# An antibody Fv against a Bacillales metallophosphoesterase

The binder covered a mostly helical face of a Bacillales metallophosphoesterase, where a long helix rich in charged and polar side chains ran beside a hydrophobic patch.

Target: MKAKSILSIEDQIVQAKGNVVSDMDGEKVMLNITKGKYYNLGSVGGDIWELLQSPTTIGQVVMKLHEQYDVTEEQCERHVIQFIEKLLKEDLIILNSKEV

Starting Fv: VH: EVQLVQSGAEVKKPGESLKISCKGSGYSIDDYIFGWVRQMPGKGLEWMGDIDSLFLYIYYSEKFKVQVTISADKSISTAYLQWSSLKASDTAMYYCARLDDDGTNYFAYWGQGTLVTVSS VL: DIVMTQTPLSLSVTPGQPASISCRSSQSLDNRYLPTGLHWYLQKPGQSPQLLIYEVSNRFEGVPDRFSGSGSGTDFTLKISRVEAEDVGVYYCMQDLTISRTFGQGTKVEIK

Predicted structure:
């Protein structure tokens, strides 16, 4: 039985504080003040980031992106989870897990 | 079964450009997250970067972000590693690798490697 | 970047005897939200790396149960309960606590 991410579509996430975002020619560029690091979120990453201004479930992010892009729901879910994990690794978002 | 097939070995001169490829296939072909790993002769493994070929996010190692370009073509499940101007120090084995199907962050599947030799 | 330090760098083992490889990180790999991102790979002579252990202690499919992983924080161990000829090669740990992945320098295992 393969191990998998502990993230689920019911987990709630929101932007962490301390990031400054600029829109540069249709792409979102973010500075994390504490780390002094820049992140180019691009178009898709920028769309995800905007959804996280308020507490949002991973499932809601997947549903919104699935509506915008020509991908299967399964592909969308996997890749959204991967992107969310990258944001967590960089402390850019906060996770509020819920038990079912 | 997941298979990663890389382009063949290359012998190049300093200053030349090069683009090598890694094509994914198999039952779980929908996974588009690939990584590139360098191994210099007689040395260990060095992570170069990852690409999400579906949404085209690219995560570079700080060491390699100005030395190479990582790209992908999702329509053919292929990732690429490219140099605009090779140096002798780029002589190495280059592996592509792919994450497991279940949304994990470890490399589960590896290509056969592409040997790049750069000499005058 | 997080530095991963392996010891020993070289290990010569009598067949059937145990082997133990240590991997130490420059900072804790504990993560509040995600499994501990410490993995072990084997590169047999002339081959590509292959995954052995993921997330500290989980054997990848097809990996014999003589391989086990343990550890937490900054200290991790790969153990082979009884070394076989097919276990020869270079063992690497890798961390993914951050986006930037780093490998240990490798431990060469030989049969004497």
């Amino acid at each position: 039985m393969k191990a998998k991410s502990i993230l689920s579509i019911e987990d709630q996430i929101v932007q962490a504080k301390g990031n400054v975002v600029s829109d540069m020619d249709g792409e979102k560029v973010m500075l994390n003040i504490t780390k002094g690091k820049y992140y180019n979120l691009g178009s898709v990453g920028g769309d995800i980031w905007e959804l996280l201004q308020s507490p949002t479930t991973i499932g809601q992010v997947v549903m919104k992106l699935h509506e915008q892009y020509d991908v299967t729901e399964e592909q969308c879910e996997r890749h959204v989870i991967q992107f969310i994990e990258k944001l967590l690794k960089e402390d850019l978002i906060i996770l509020n897990s819920k038990e079912v | 079964e997941v298979q990663l097939v890389q382009s063949g070995a290359e012998v190049k001169k300093p200053g030349e450009s090069l683009k090598i490829s890694c094509k994914g296939s198999g039952y779980s072909i929908d996974d588009y997250i690939f990584g590139w790993v360098r191994q210099m002769p007689g040395k260990g493994l060095e992570w170069m970067g990852d690409i999400d070929s579906l949404f085209l996010y690219i995560y570079y190692s700080e060491k390699f972000k100005v030395q190479v370009t990582i790209s992908a073509d999702k329509s053919i499940s292929t990732a690429y590693l490219q140099w605009s101007s090779l140096k002798a120090s780029d002589t190495a084995m280059y592996y592509c690798a792919r994450l497991d199907d279940d949304g994990t962050n470890y490399f589960a599947y590896w290509g056969q490697g592409t040997l790049v030799t750069v000499s005058s | 970047d997080i530095v991963m330090t392996q010891t020993p760098l070289s290990l010569s083992v009598t067949p059937g005897q145990p082997a133990s490889i240590s991997c130490r990180s420059s900072q804790s790999l504990d993560n509040r939200y995600l499994p501990t991102g410490l993995h072990w790979y084997l590169q047999k002579p002339g081959q590509s790396p292959q995954l052995l252990i993921y997330e500290v202690s989980n054997r990848f499919e097809g990996v014999p149960d003589r391989f086990s992983g343990s550890g937490s924080g900054t200290d991790f161990t790969l153990k082979i309960s009884r070394v076989e000829a097919e276990d020869v090669g270079v063992y690497y740990c890798m961390q993914d606590l951050t986006i930037s992945r780093t490998f240990g320098q490798g431990t060469k295992v030989e049969i004497k």

All structures and outcomes here were computed, and none was confirmed by experiment. Each variant was built on and compared with the template, the best design at that point. Binder residues carry VH or VL, and unprefixed residues belong to the target. Numbering is sequential along each chain.

## The VH loops along the long helix

The first variant combined VH D30Y, D101W, D102Y and N105T. VH Asp30 and VH Asp101 had grazed Arg78, VH Asp102 had rested on Lys4, and VH Asn105 had hydrogen-bonded to Glu85 and Lys86. This variant would be expected to bind far more weakly than the template. It could not be placed reliably, so contacts offered no explanation, though losing three acidic groups near basic residues may have hurt.

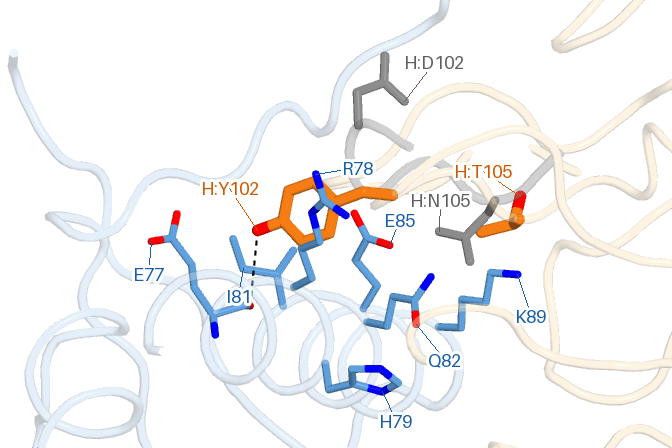
VH D102Y and N105T near Arg78, Gln82 and Glu85, with old side chains gray, new ones orange and target residues blue. Dashes in these pictures mark polar contacts in a single prediction; only those that persist from model to model count as bonds in the text.

VH I33Y replaced an isoleucine that lay against Gln82. Due to this edit, the predicted interaction was reinforced, and the variant became the template. The tyrosine leaned on Lys86 and hydrogen-bonded to it, probably helped by its longer reach and polar tip. VH Ile29 also gained contacts, while VH Asp100 lost its salt bridge to Lys2.

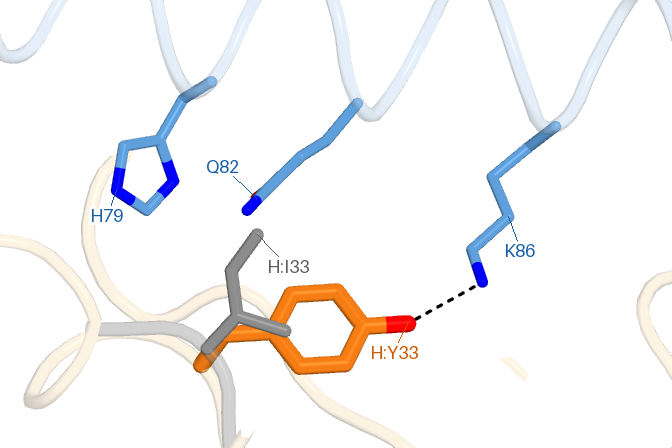
VH I33Y beside His79, Gln82 and Lys86.

VH Y33R and T104S changed that tyrosine and a threonine that brushed Lys4 and Gln82. With both in place, predicted binding fell sharply. The arginine reached Gln82 but left Lys86, and the serine found no lasting partner. A positive side chain plausibly suited this lysine's surroundings poorly.

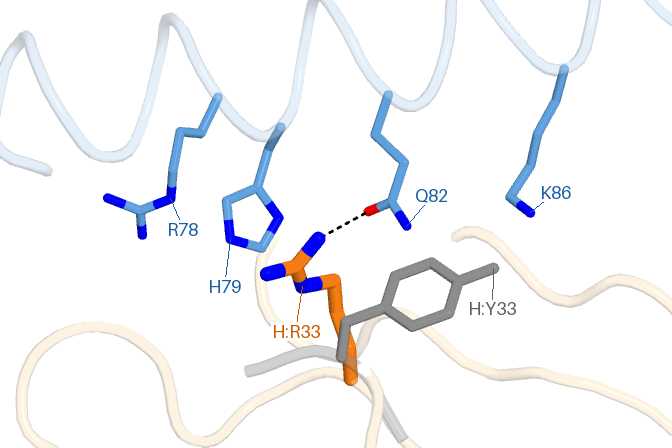
VH Y33R with Arg78, Gln82 and Lys86.

VH D30E, Y57W and Y59Q came with VL I99H. VH Asp30 had formed a salt bridge with Arg78, VH Tyr57 had covered Val44 and Phe83, VH Tyr59 had touched Lys86, and VL Ile99 had met Lys86 and Glu90. The computed verdict was strongly detrimental. The tryptophan spread onto Ile48 and His79 and the histidine held Glu90, but the binder shifted. Losing the salt bridge and the packing around Lys86 may have outweighed the gains.

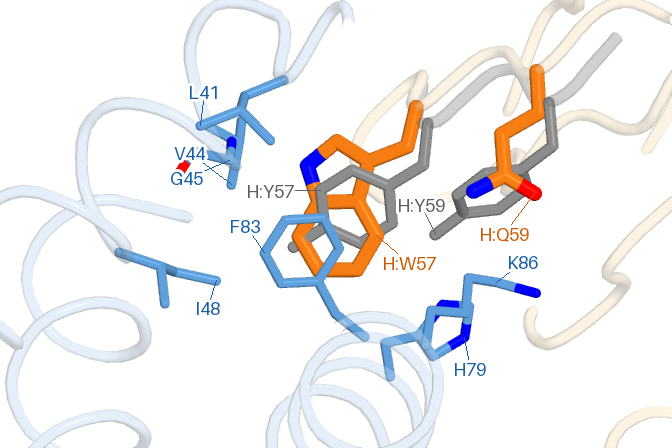
VH Y57W and Y59Q near Val44, Ile48, Phe83 and Lys86.

VH I29Q and D102A altered an isoleucine that contacted Glu74, Arg78 and His79, and an aspartate that skimmed Lys4 and Arg78. With these introduced, predicted affinity fell. The glutamine hydrogen-bonded to Arg78 and the alanine lay against it, which perhaps did not repay the isoleucine's broader contact.

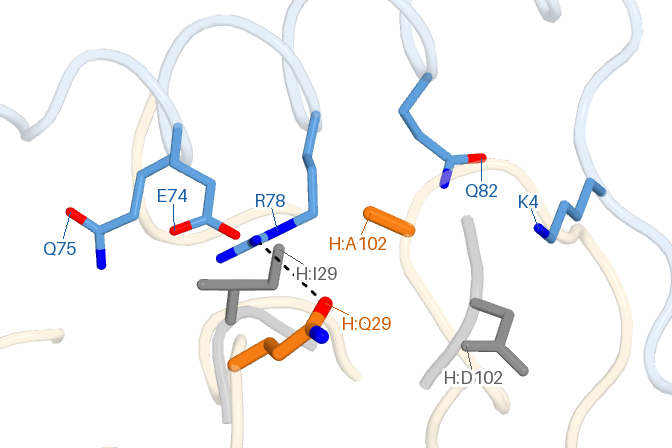
VH I29Q and D102A around Lys4, Glu74 and Arg78.

VH D30T, Y33I, Y57T and L99T replaced, respectively, the partners of Arg78, Lys86 and the Val44–Phe83 patch, and a leucine just within reach of Gln82. One would expect much weaker binding than the template's. The binder moved, VH Thr30 bonded to Gln75 and His79, VH Ile33 returned to Gln82, and VH Thr57 left the patch, while VH Thr99 stayed marginal. Several losses probably added up.

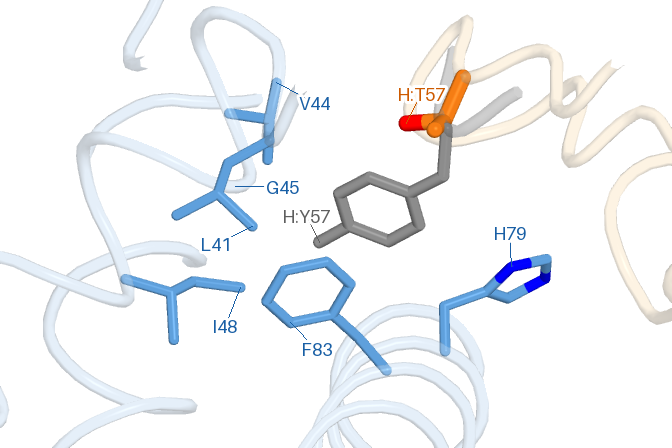
VH Y57T facing Val44, Gly45 and Phe83.

## Lys86, Lys89 and the Arg78 flank

VL D96Y and L97H changed an aspartate whose backbone bonded to Lys89 and a leucine that grazed it. Due to the pair, the modelled interaction was reinforced, and both edits entered the template. The tyrosine kept the backbone bond, lay along Lys89 and hydrogen-bonded to Lys86, while the histidine remained peripheral. A ring suits a lysine's aliphatic stem, which may explain the gain, though neither edit was tested alone.

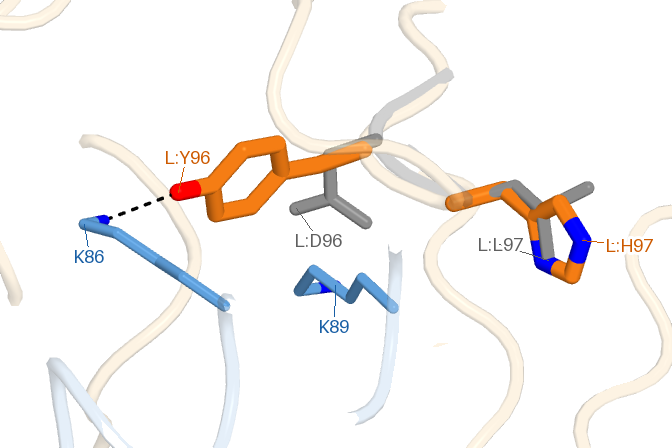
VL D96Y and L97H beside Lys86 and Lys89.

VH I29F and D30T were combined with VL Y96S and R101P. The VH pair had contacted Glu74, Arg78 and His79, VL Tyr96 had held both lysines, and VL Arg101 had no stable partner. With these in place, predicted binding fell. In a shifted pose, the phenylalanine and proline made no lasting contact, the threonine bonded to Gln75 and His79, and the serine kept only the backbone bond to Lys89. A looser hold on Arg78 and the lysines was a plausible cause.

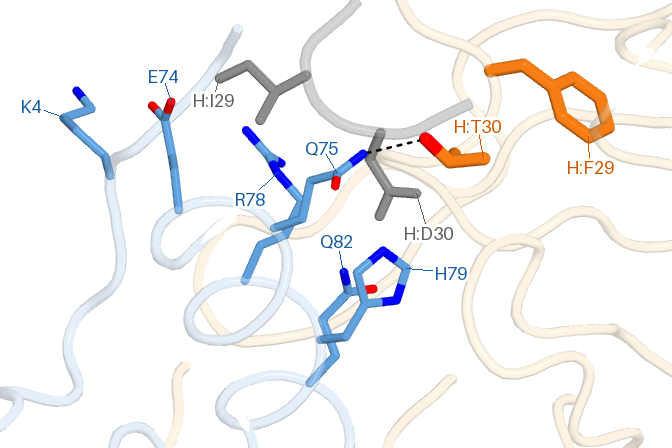
VH D30T and I29F near Glu74, Gln75, Arg78 and His79.

VH G103W put a bulky ring on a glycine whose backbone bonded to Arg78. With it introduced, computed affinity fell. The tryptophan touched Ser5, Glu77, Arg78 and Ile81, but the glycine's bond vanished, as did those from VH Asp30 to His79, VH Asp100 to Arg78 and VH Thr104 to Glu85. The added bulk apparently disturbed the surrounding hydrogen bonds.

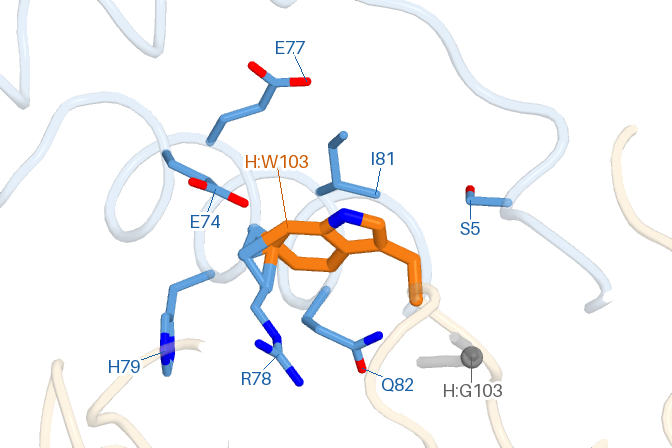
VH G103W among Ser5, Glu77, Arg78 and Ile81.

VH I29F, Y33I and Y106E came with VL D30F. VH Ile29 had rested on Glu74 and Arg78, and VH Tyr33 on Gln82 and Lys86, while the other two had no stable partners. The computed verdict was inconsequential, and the template was kept. Of the new residues, only VH Ile33 held a contact, with Gln82. A new salt bridge from VH Asp50 to Lys86 may have offset the missing tyrosine, but the contacts did not fully explain the result.

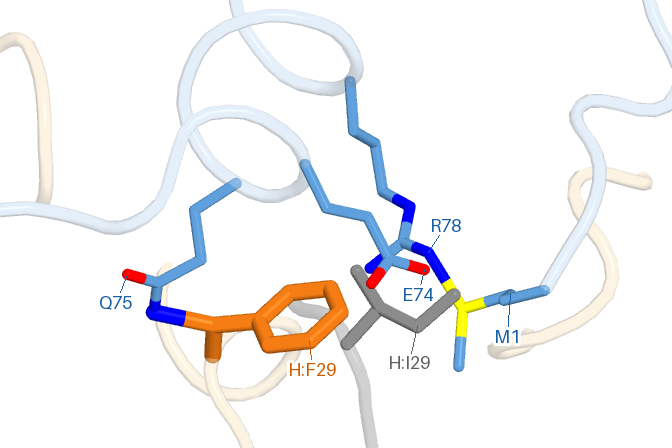
VH I29F near Glu74 and Arg78, with the old binder laid onto the new pose.

## The hydrophobic patch and the Leu88 edge

VH D30L, Y57E and T104I were joined by VL Y33Q. The old residues had contacted, in turn, Arg78 and His79; Val44, Gly45 and Phe83; Gln82 and Glu85; and Leu88 and Leu95. This variant would be expected to bind more weakly than the template. The isoleucine lay on Gln82 and Glu85, but the leucine could form no salt bridge, the glutamate kept only a bond to the Gly45 backbone, and the glutamine kept only Leu95. Lost charge pairing and hydrophobic cover probably both counted.

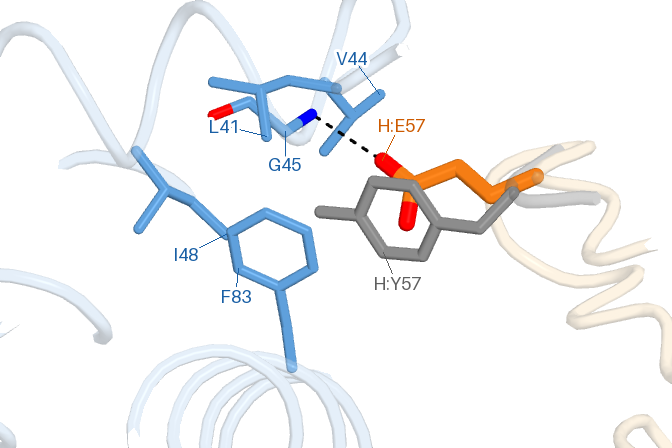
VH Y57E beside Val44, Gly45 and Phe83.

VH L54A and L99D accompanied VL H97V and I99Y. VH Leu54 had nestled against Val71, Gln75 and His79, and VL Ile99 against Tyr39, Lys86 and Glu90, while the others were marginal. Due to these edits, the predicted interaction was severely undermined. The binder shifted, the alanine reached only His79, the tyrosine lost Lys86, and the aspartate and valine added nothing. Reduced packing at both ends of the helix may have been responsible.

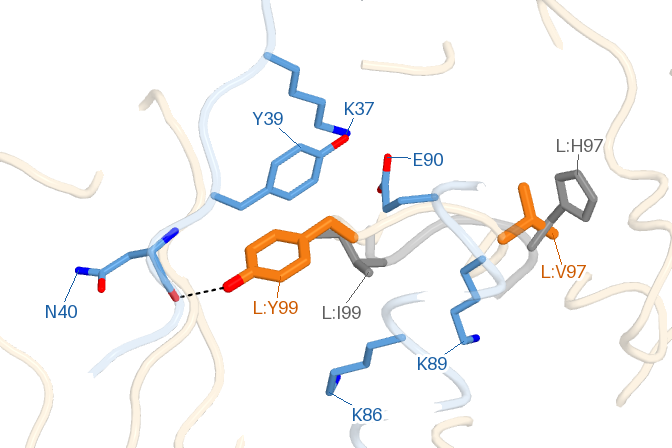
VL I99Y and H97V near Tyr39, Lys86, Lys89 and Glu90.

VH Y32H, F55I and L99W came with VL H97Y. VH Phe55 had sat among Val44, Leu65, Tyr69, His79 and Val80, whereas the others had only skimmed the target. With these in place, modelled binding fell steeply. The isoleucine reached just Val44 and Phe83, the tryptophan met Gln82, and VH Tyr33 traded Lys86 for His79. A poorly filled patch and the lost lysine contact were both likely contributors.

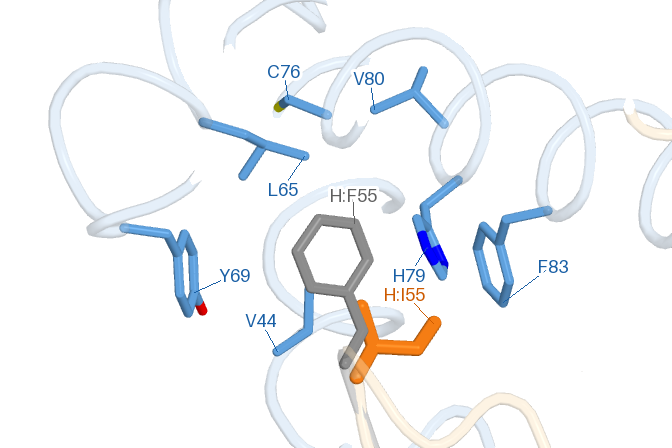
VH F55I among Val44, Leu65, Tyr69, Val80 and Phe83.

VH F55M and Y59W, with VL Y33V and L34H, changed that same phenylalanine, a tyrosine on Lys86, and a VL pair spanning Glu85, Leu88, Lys89 and Leu95. The computed verdict was detrimental. The methionine still covered the patch and the tryptophan kept Lys86. In a shifted pose, the VL pair gained hydrogen bonds to Ile6 and Lys89 but released Leu95 and Glu85. These mixed changes pointed to no clear cause.

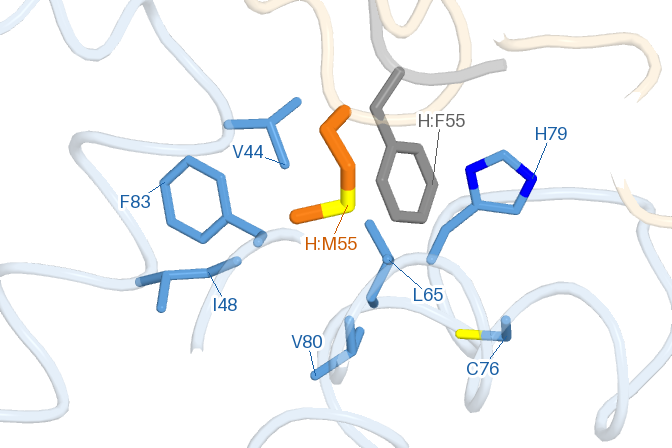
VH F55M among Val44, Ile48, Leu65 and Phe83.

## CDR-H3 and CDR-L1 across the helix

VH Y57I and T104I were combined with VL D30F and N31H. VH Tyr57 had covered Val44, Gly45 and Phe83, and VH Thr104 had touched Gln82 and bonded to Glu85. VL Asp30 had no stable partner, and VL Asn31 had grazed Leu88 and Lys89. With these introduced, predicted affinity rose, and all four entered the template. VH Ile57 kept Phe83, VH Ile104 stretched over Arg78, Ile81, Gln82 and Glu85, and VL His31 lay against Leu88 and bonded to its backbone. VL Phe30 made no lasting contact. Broader packing along the helix probably helped, although VH T104I had also appeared in a variant predicted to be weaker.

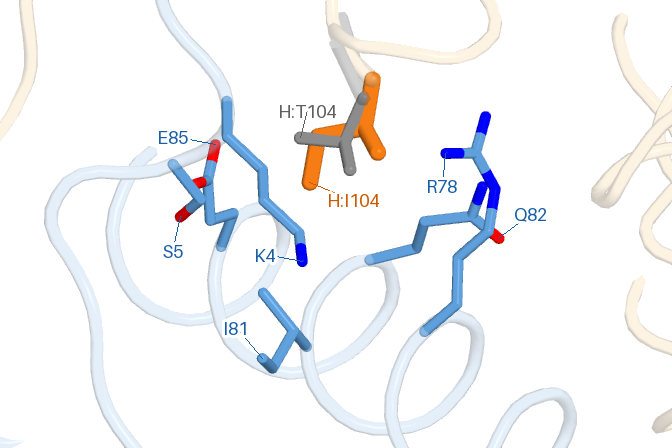
VH T104I against Arg78, Ile81, Gln82 and Glu85.

VH G103D replaced a glycine that by then only brushed Ala3, Lys4 and Arg78. One would expect this variant to bind about as tightly as the template, which was retained. The aspartate merely grazed Lys4, so its charge presumably found little use.

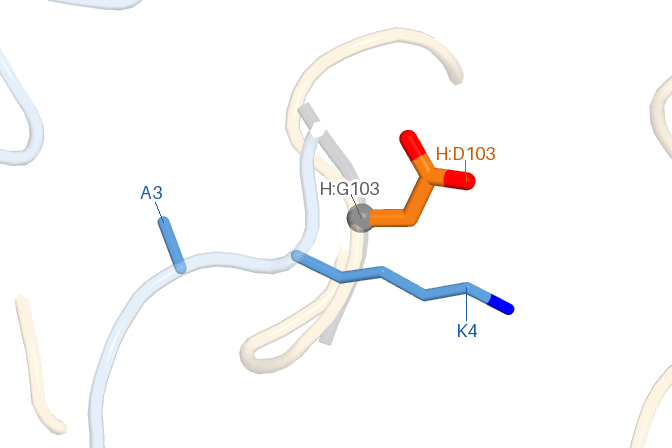
VH G103D near Ala3 and Lys4.

## The whole interface

The best design carried VH I33Y, Y57I and T104I with VL D30F, N31H, D96Y and L97H, and was predicted to bind far better than the starting Fv.

Final Fv: VH: EVQLVQSGAEVKKPGESLKISCKGSGYSIDDYYFGWVRQMPGKGLEWMGDIDSLFLIIYYSEKFKVQVTISADKSISTAYLQWSSLKASDTAMYYCARLDDDGINYFAYWGQGTLVTVSS VL: DIVMTQTPLSLSVTPGQPASISCRSSQSLFHRYLPTGLHWYLQKPGQSPQLLIYEVSNRFEGVPDRFSGSGSGTDFTLKISRVEAEDVGVYYCMQYHTISRTFGQGTKVEIK

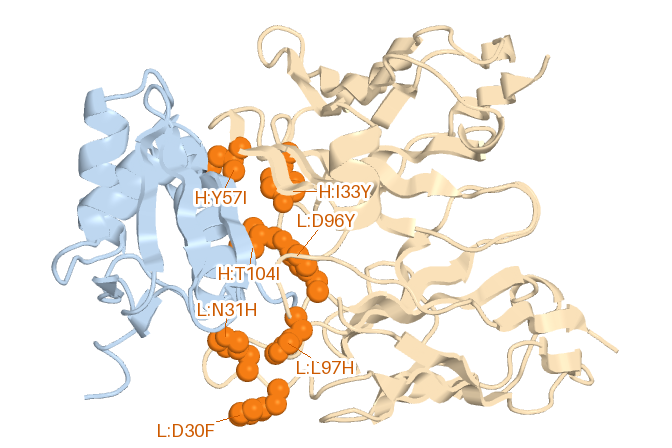
The final complex, with the target pale blue, the binder pale orange and side chains that differ from the start as orange spheres.

The predictions favored tyrosines at VH 33 and VL 96, combining packing with hydrogen bonds around Lys86 and Lys89, and an aspartate at VH 30 paired with Arg78. They also favored hydrophobic cover: VH Leu54, VH Phe55 and VH Ile57 from Val71 across to Phe83, with VH Ile29, VH Ile104, VL Leu34 and VL Ile99 along the helix. VL His31 and VL Tyr33 supplied rings and hydrogen bonds at Leu88 and Leu95, VH Tyr59 flanked Lys86, and polar VH Asn105 held Glu85 and Lys89.

The predictions disfavored tryptophan at VH 103, along with variants that replaced VH Asp30, shrank VH Leu54, removed the ring of VH Phe55, or put arginine at VH 33 or threonine or glutamate at VH 57. Only VH I33Y and the two VH 103 edits were tested alone, so the other preferences remained inferences from grouped edits and modelled contacts.